User: A loop glutamate in DNA topoisomerase III from Enterococcus faecium meets this antibody Fv through both its charge and its backbone. What surrounds it?

Target: MKAASEKQEAARHLGICPKCQEQEVLLYQKVAACTSEACDFKLWTTIAKKKLTATQLKEIIQNSRTSQPVKGLKGQKGSFEATIVLKEDFTTGFEFSEKKKTNFKKRTRRTTK

Starting design: VH: QVQLVQSGAEVKKPGSSVKVSCKASGGPSRIYNISWVRQAPGQGLEWMGWILTRRGLINYAQKFQGRVIITADESSNTAYMELNSLKSEDTAVYYCAKLAVLFYKKSSDQFYLIIDIWGQGTMVTVSS VL: DIVLTQTPLSLPVSLGDQASISCRSSQSLVDDYGDSWLHWYLQKPGQSPKLLIYKASIQISGVPDRFSGSGSGTDFTLKISRVEAEDLGVYFCSQGYDPLALTFGAGTKLELK

Predicted complex (target, then binder):
């Protein structure tokens, strides 16, 4: 019981804040936020209507990207998947896979000479 | 993620100097704090110093005070470590590493350190 | 300077064994908020050290769950629940409590029997 509680508390620590580099990022209910009063870094736990796991949030904070594409993201035209990345302004963005061409005998899309 | 790429191996004579570079790339931040650590063959890790480029502070381990110079060029995201008056005992792999600096929440002067991502290392051999 | 004493210096194991590595500090590493500034690294043969655990118990992203760190103040333990071949190498503890004199333990070599 005590070991599980300590493990749960350790799991709230997501790593060193990538923006200020002087405090940690802690996981709260709806947001992962820098503990510095002077830093405004936040990473919302829901992105494109998908609730991210603590593991995925750690990946973004520590590695600037998820290790795998995140499935079930919701856009205006339906669900999509993408790698979630941390941009230079410390907001999130999406990076899309190019693997579609390996499985599709892709038709020619060349129209220029 | 952040990667640190160091300059290549060097062979030096006693009494000379070596300057090792460490270039940071791959993260969203423009500048990083850097620590230097060495490892003699078959030995453990020995901290040499750090530069807090964000705050403009430098500190050296007492053993290396007077022989080591740590600098950084923010425009190129490159840190340097120069070790002077080389001896055979200075034969080692020299690492740069990203230094996480965590300030005590209610004190701007109290902080704690975590050495995070390490460069690939630079072998420096000092022999006659 | 703060002295970190690791035991054992050599730890022969069979794959699948549980491994336990101790690090003892000559003085307390705990700050006023209860955090202990003791960190664990793995150096595989021919590689640079990699951070596994910071502040005694917080895992870095990508570190397998079989690794756990515990302890506070002066006595710290790294445990591996089931050793795999990729876990072999030298484990170092390090303290960042004294930012003016960072120190490392002498290392524990985890190797096959």
């Amino acid at each position: 019981m005590k070991a599980a509680s300590e493990k749960q508390e350790a799991a709230r620590h997501l790593g060193i804040c990538p923006k200020c580099q002087e405090q940690e990022v802690l996981l709260y209910q709806k947001v992962a936020a820098c503990t510095s009063e002077a830093c405004d870094f936040k990473l919302w736990t829901t992105i494109a209507k998908k609730k991210l796991t603590a593991t995925q949030l750690k990946e973004i904070i520590q590695n600037s990207r998820t290790s795998q594409p995140v499935k079930g993201l919701k856009g205006q035209k339906g669900s999509f998947e993408a790698t979630i990345v941390l941009k230079e302004d410390f907001t999130t963005g999406f990076e899309f896979s190019e693997k579609k061409k390996t499985n599709f005998k892709k038709r020619t899309r060349r129209t220029t000479k | 993620q952040v990667q640190l790429v160091q300059s290549g191996a060097e062979v030096k004579k006693p009494g000379s100097s070596v300057k090792v570079s460490c270039k940071a790339s791959g993260g969203p931040s423009r500048i990083y704090n850097i620590s230097w650590v060495r490892q003699a063959p078959g030995q453990g890790l020995e901290w040499m110093g750090w530069i807090l480029t964000r705050r403009g502070l430098i500190n050296y381990a007492q053993k290396f005070q007077g022989r080591v110079i740590i600098t950084a060029d923010e425009s190129s995201n490159t840190a340097y470590m120069e070790l002077n008056s080389l001896k055979s005992e200075d034969t080692a792999v020299y690492y740069c590493a990203k230094l996480a600096v965590l300030f005590y929440k209610k004190s701007s002067d109290q902080f704690y350190l975590i050495i995070d991502i390490w460069g690939q290392g630079t072998m420096v051999t000092v022999s006659s | 300077d703060i002295v970190l004493t690791q035991t054992p210096l050599s730890l022969p194991v069979s794959l699948g064994d549980q491994a336990s590595i101790s690090c003892r500090s000559s003085q307390s590493l705990v700050d006023d908020y209860g955090d202990s500034w003791l960190h664990w690294y793995l150096q595989k043969p021919g590689q640079s050290p990699k951070l596994l655990i910071y502040k005694a118990s917080i895992q870095i992203s990508g570190v397998p769950d079989r690794f756990s760190g515990s302890g506070s103040g002066t006595d710290f333990t790294l445990k591996i629940s089931r050793v795999e071949a990729e876990d072999l190498g030298v484990y170092f503890c390090s303290q960042g409590y004294d930012p003016l004199a960072l120190t490392f333990g002498a290392g524990t070599k985890l190797e096959l029997k």

Advisor: That is Glu22, in a loop alongside Gln21, Gln23 and Glu24. Nothing here is measured: structures and binding effects alike are computed. Numbering is sequential along each chain. Binder residues are marked heavy or light, and the rest are the target's.

User: Does the variant with heavy Pro28→Phe, heavy Val101→Ala and light Ser61→Ala enhance binding?

Advisor: The proline rests on Phe90, the valine grazes the Glu22 loop, and the serine meets Lys58 and Gln62. Yes, predicted binding improves, and all three mutations carry forward. Heavy Phe28 spreads over Ser64, Leu86, Lys87 and Glu88, while light Ala61 adds Glu59. Broader packing may explain the gain.

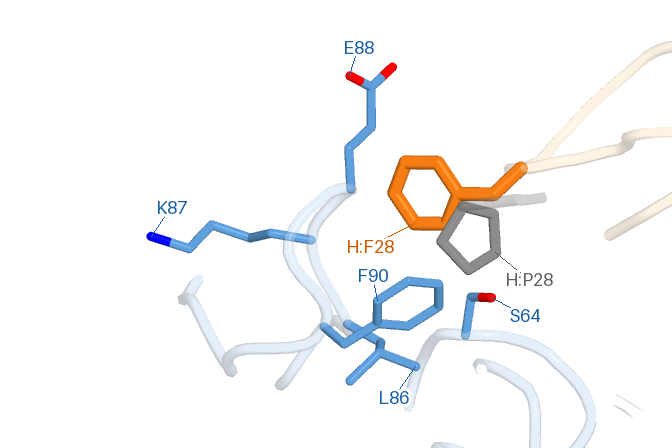
Heavy Pro28→Phe near Leu86 and Phe90, with the old side chain gray, the new orange and target residues blue. Here and below, any dashes link polar atoms that lie close in one sampled model; the text goes by what most predictions agree on, which may be fewer bonds.

User: Are heavy Tyr104→Ala, heavy Lys105→Pro and light Tyr54→Trp an improvement?

Advisor: Heavy Tyr104 has no stable contact, the lysine hydrogen-bonds to Thr35, and light Tyr54 to Gly15 and Glu24. No, a predicted regression. Tryptophan touches the same residues without hydrogen bonding, and proline leaves Thr35, so lost polar contacts are a likely cause.

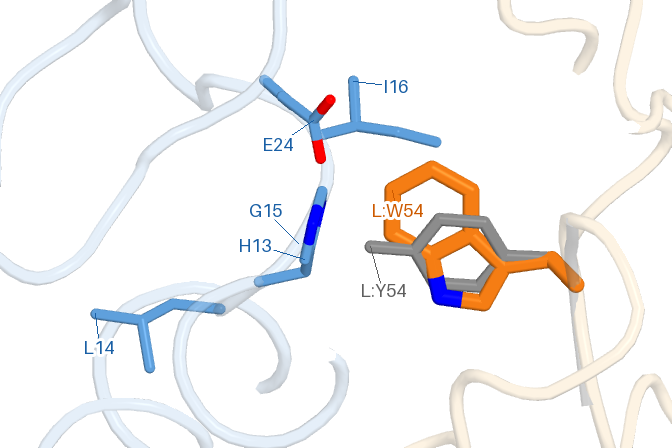
Light Tyr54→Trp beside Gly15 and Glu24.

User: Rate heavy Arg55→Gln, light Lys55→Ile and light Ala61→Leu for affinity.

Advisor: The arginine and lysine form salt bridges with Glu22 and Glu24 respectively, and the alanine lies against the Lys58 helix. Strongly negative, the predictions suggest. No reliable bound structure emerges, though stripping two glutamates of their positive partners is plausibly costly.

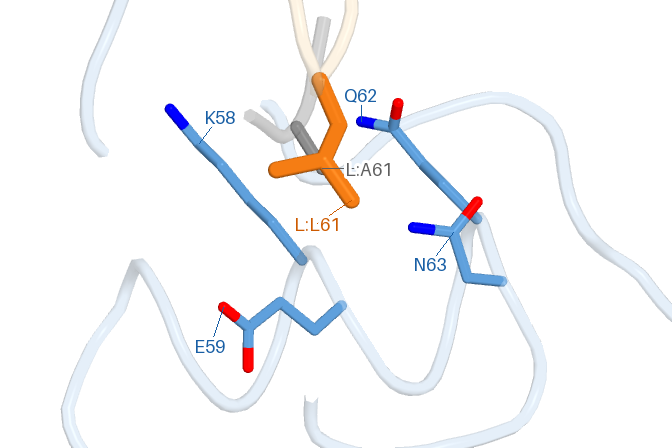
Light Ala61→Leu beside Lys58, Glu59 and Gln62.

User: Do heavy Lys98→Asn, Leu102→His and Tyr104→Leu enhance binding?

Advisor: The lysine brushes Gln21, the leucine sits against Ile16, Glu22 and Gln23, and the tyrosine holds nothing steadily. No, predicted binding falls sharply. Histidine hydrogen-bonds to Gln23 but leaves Ile16 and Glu22, and heavy Phe103 loses its backbone bond to Glu22. New contacts elsewhere apparently cannot compensate.

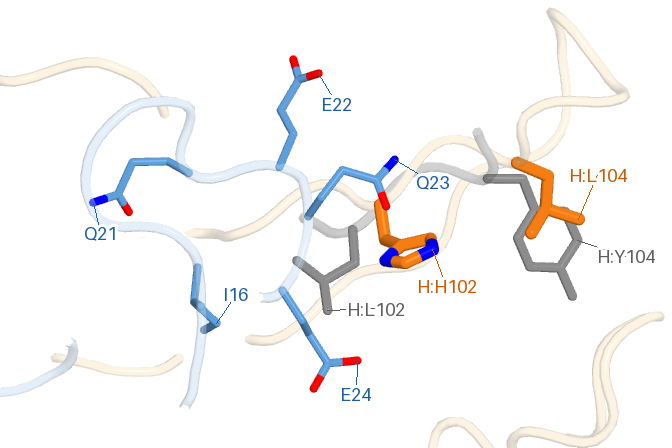
Heavy Leu102→His and Tyr104→Leu near Ile16 and Gln23.

User: Is the variant with light Ser57→Arg and Ala101→Ser an improvement?

Advisor: The old serine just reaches Ala10, and the alanine has no steady partner. Yes, a predicted improvement, making this the best design so far. Light Arg57 lies on Ala10 and forms a salt bridge with Glu6. That probably drives the gain, since light Ser101 makes no lasting contact, but neither mutation is tested alone.

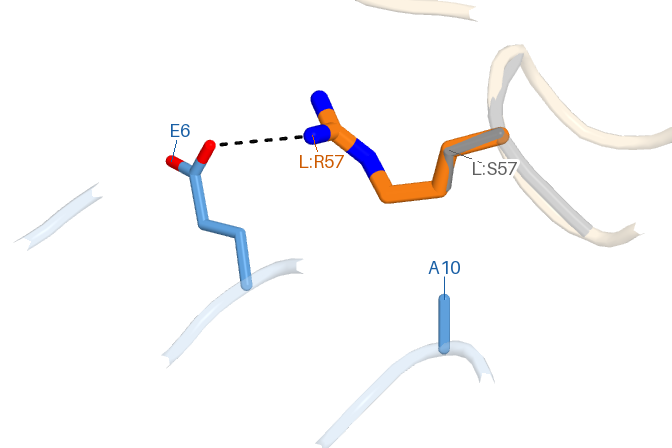
Light Ser57→Arg with Glu6 and Ala10.

User: How do heavy Arg54→Ser, heavy Ala101→Met and light Ile60→Arg rate?

Advisor: Heavy Arg54 bonds to the Cys20 backbone, the alanine skims Gln21 and Glu22, and the isoleucine skims Gln62. Strongly negative for predicted affinity. Methionine meets Glu22 and light Arg60 bonds to Gln62 and Asn63, but the Cys20 bond goes, as does light Tyr54's bond to Glu24. Added bulk may shift the fit.

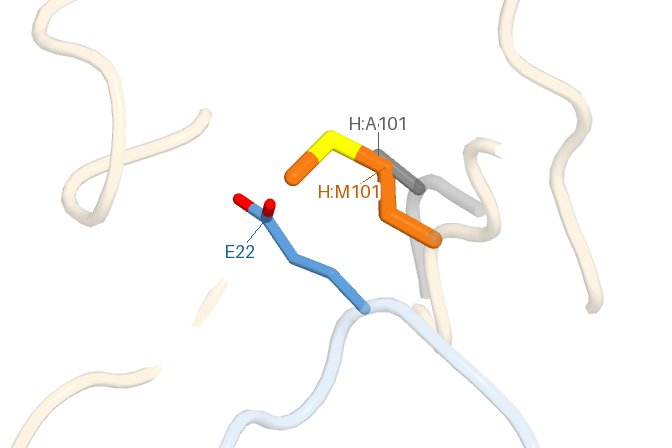
Heavy Ala101→Met beside Glu22.

User: Do heavy Phe28→Met and Tyr32→Phe, with light Ile58→Met and Gln59→Arg, enhance binding?

Advisor: In order, the old residues touch the Leu86 patch, Gln21, Ala10 with His13, and Lys58. No, they reduce predicted binding. Both light positions keep their partners, but heavy Met28 trades Glu88 for Ser64, heavy Phe32 leaves Gln21, and light Arg57 slips off Ala10. Thinner packing may be responsible.

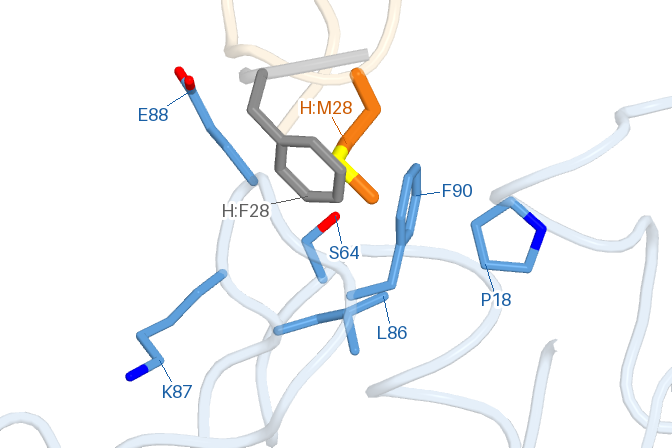
Heavy Phe28→Met near Ser64, Leu86 and Phe90.

User: Are heavy Arg30→Gly and Phe103→Leu an improvement?

Advisor: The arginine has no settled contact, while the phenylalanine rests on Glu22 and bonds through its backbone to Glu22 and Gln23. No, a computed regression. Leucine keeps those interactions, so the contacts leave this unexplained.

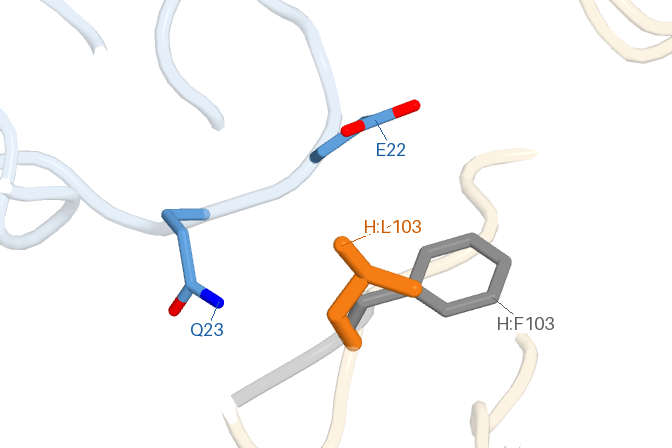
Heavy Phe103→Leu with Glu22 and Gln23.

User: Rate heavy Tyr32→Asn, Leu102→Asp and Phe103→Val.

Advisor: Together, the old residues cover Ile16 and Gln21 through Gln23. The expected effect is strongly negative. The binder cannot be placed with confidence, but aspartate would bring negative charge to an already acidic loop, a plausible liability.

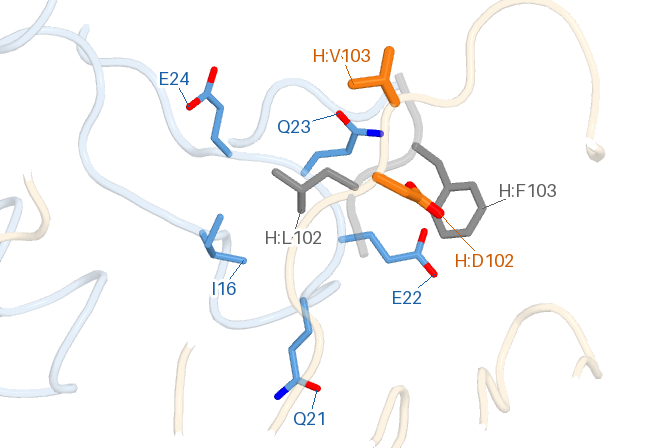
Heavy Leu102→Asp and Phe103→Val near Ile16, Glu22 and Glu24.

User: Do heavy Phe28→Ala and Phe103→Val enhance binding?

Advisor: The first ring covers Leu86, Glu88 and Phe90, and the second Glu22. No, modelled binding drops steeply. Alanine makes only a backbone bond to Ser64, and valine loses both packing and backbone pairing with Glu22. Both side chains may be too small.

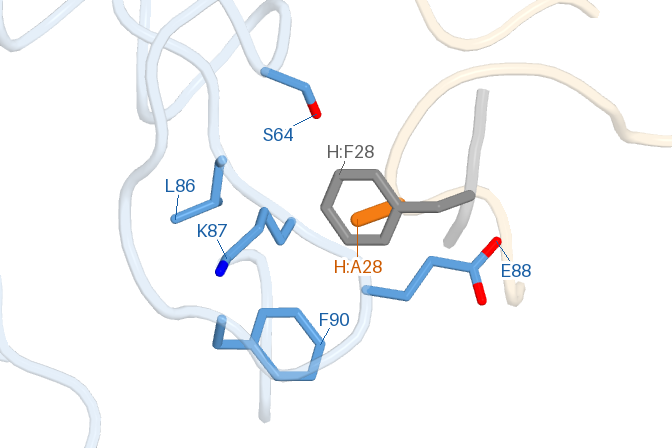
Heavy Phe28→Ala near Ser64, Leu86 and Phe90.

User: Is the variant with heavy Ser29→Leu, Tyr104→Arg and Asp116→Gln, plus light Leu100→Asn, an improvement?

Advisor: Only the tyrosine currently has a steady contact, a hydrogen bond to Glu24. Yes, a predicted improvement, and all four are kept. Heavy Leu29 settles against Pro18 and Phe90, heavy Gln116 grazes Ile16, and the other two hold nothing firmly. The new hydrophobic packing is a likely contributor, though its effect is not isolated.

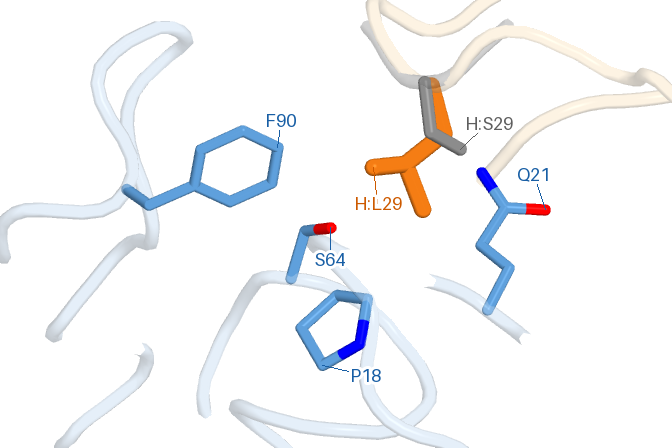
Heavy Ser29→Leu with Pro18 and Phe90.

User: Rate heavy Arg30→Val and Arg54→Leu with light Tyr54→Phe and Lys55→Ile.

Advisor: Heavy Arg30 now bonds to Gln21, heavy Arg54 to Cys20 and Glu22, the tyrosine to Gly15 and Glu24, and the lysine to Glu24. Strongly negative, by prediction. All those polar links vanish, as the nonpolar side chains would suggest, and a new salt bridge from heavy Arg104 to Glu24 seems insufficient to replace them.

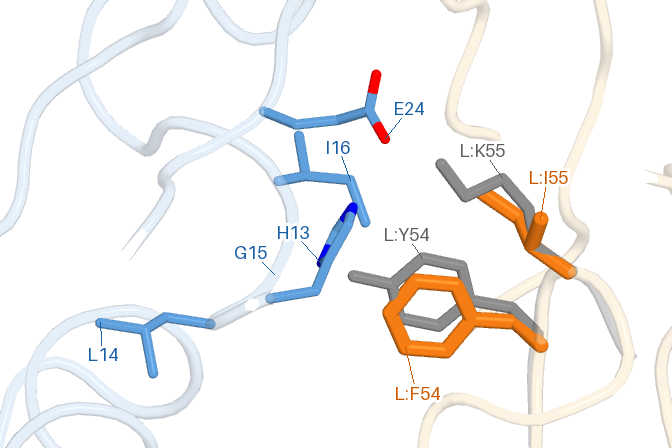
Light Tyr54→Phe and Lys55→Ile near His13, Gly15 and Glu24.

User: Do heavy Arg30→Tyr, Arg55→Ser and Phe103→Gln, plus light Ile60→Met, enhance binding?

Advisor: Heavy Arg30 holds Gln21, heavy Arg55 and Phe103 engage Glu22, and the isoleucine brushes Gln62. No, predicted binding weakens. Methionine sits more fully on Gln62, but the Gln21 bond disappears, along with a salt bridge and the backbone pairing at Glu22. Those losses probably dominate.

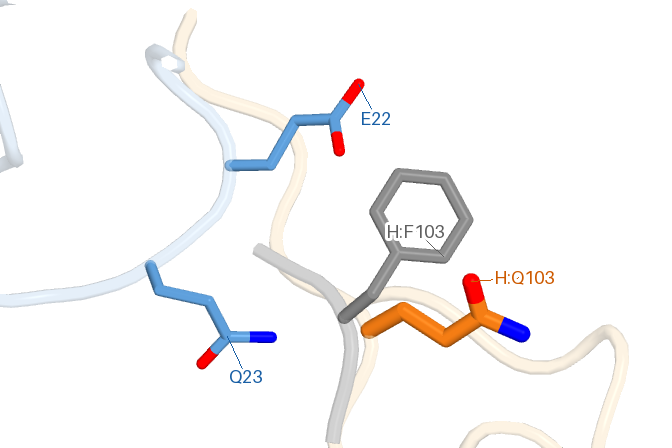
Heavy Phe103→Gln beside Glu22 and Gln23.

User: Are heavy Ala101→Asn and light Ile60→Tyr an improvement?

Advisor: The alanine lightly touches Gln21 and Glu22, and the isoleucine Gln62. No, a large predicted regression. Tyrosine leans on Gln62, but heavy Phe28 and Leu29 both lose Phe90, and the leucine also loses Pro18. Either larger side chain might tilt the binder off that patch.

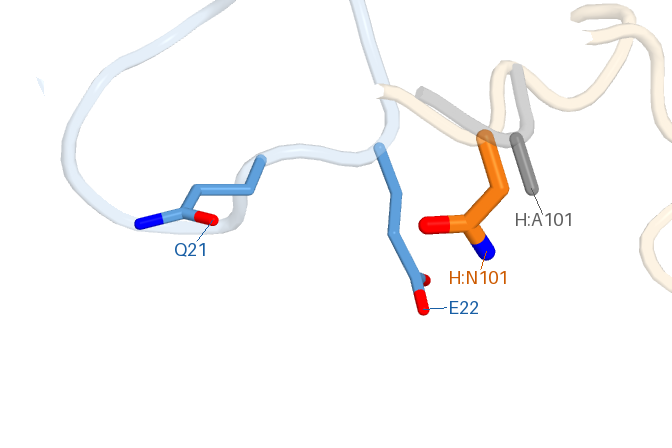
Heavy Ala101→Asn beside Gln21 and Glu22.

User: Rate heavy Arg55→Asn and Ala100→Val with light Arg57→Trp and Ala61→Asn.

Advisor: The arginines pair with Glu22 and Glu6, and the alanines fit against Ile16 and the Lys58 helix. Strongly negative for computed affinity. There is no trustworthy pose, so lost salt bridges and crowding are only possible explanations.

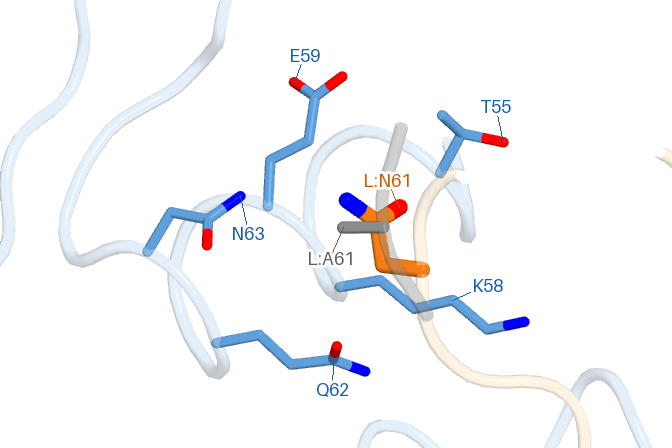
Light Ala61→Asn near Lys58, Glu59 and Gln62.

User: Do heavy Phe28→Pro, Thr53→Pro and Leu102→Phe, plus light Arg57→Ser, enhance binding?

Advisor: The phenylalanine covers the Leu86 patch, the threonine has no regular partner, the leucine meets Ile16, Glu22 and Gln23, and the arginine holds Glu6 and Ala10. No, predicted binding is much reduced. Heavy Pro28 keeps only Phe90, heavy Phe102 trades Ile16 for Glu24, and the Glu6 bridge is gone. Undoing two retained mutations probably contributes.

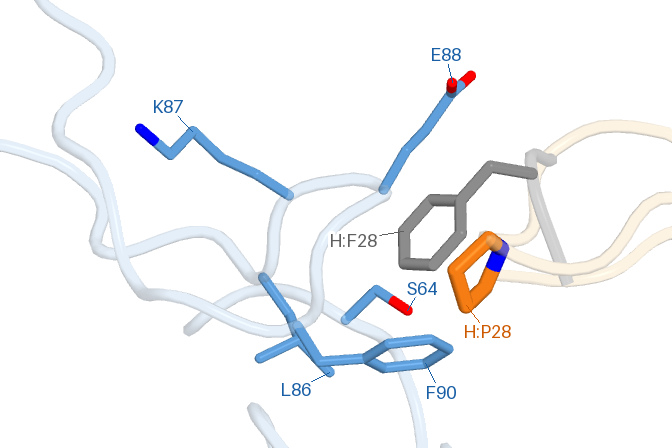
Heavy Phe28→Pro near Leu86, Glu88 and Phe90.

User: Which design is best overall?

Advisor: The one combining heavy Pro28→Phe, Ser29→Leu, Val101→Ala, Tyr104→Arg and Asp116→Gln with light Ser57→Arg, Ser61→Ala, Leu100→Asn and Ala101→Ser. It is predicted to bind far better than the start, with a confidently modelled interface.

Final design: VH: QVQLVQSGAEVKKPGSSVKVSCKASGGFLRIYNISWVRQAPGQGLEWMGWILTRRGLINYAQKFQGRVIITADESSNTAYMELNSLKSEDTAVYYCAKLAALFRKKSSDQFYLIIQIWGQGTMVTVSS VL: DIVLTQTPLSLPVSLGDQASISCRSSQSLVDDYGDSWLHWYLQKPGQSPKLLIYKARIQIAGVPDRFSGSGSGTDFTLKISRVEAEDLGVYFCSQGYDPNSLTFGAGTKLELK

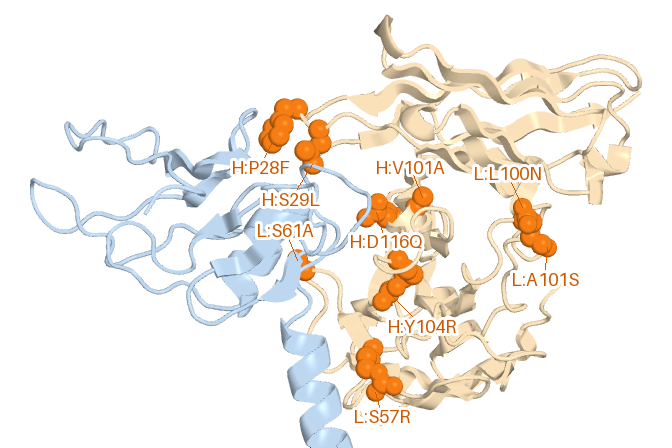
The whole final complex, with the target pale blue, the binder pale orange and side chains that differ from the start as orange spheres.

User: What does this target want from a binder?

Advisor: The predictions favor positive partners for its glutamates: heavy Arg54 and Arg55 at Glu22, light Lys55 at Glu24 and light Arg57 at Glu6, with light Tyr54 hydrogen-bonding to Gly15 and Glu24. They also favor hydrophobic cover: an aromatic ring at heavy 28 over Leu86 and Phe90, leucine at heavy 29 against Pro18, leucine at heavy 102 on Ile16, and phenylalanine at heavy 103, whose backbone pairs with Glu22. Small side chains seem to suit heavy 101 and light 61.

They disfavor removing those charges, shrinking either phenylalanine, making heavy 102 polar or aromatic, and enlarging the small positions, even when new contacts appear elsewhere. Every variant combines mutations, so each preference for a single position remains an inference.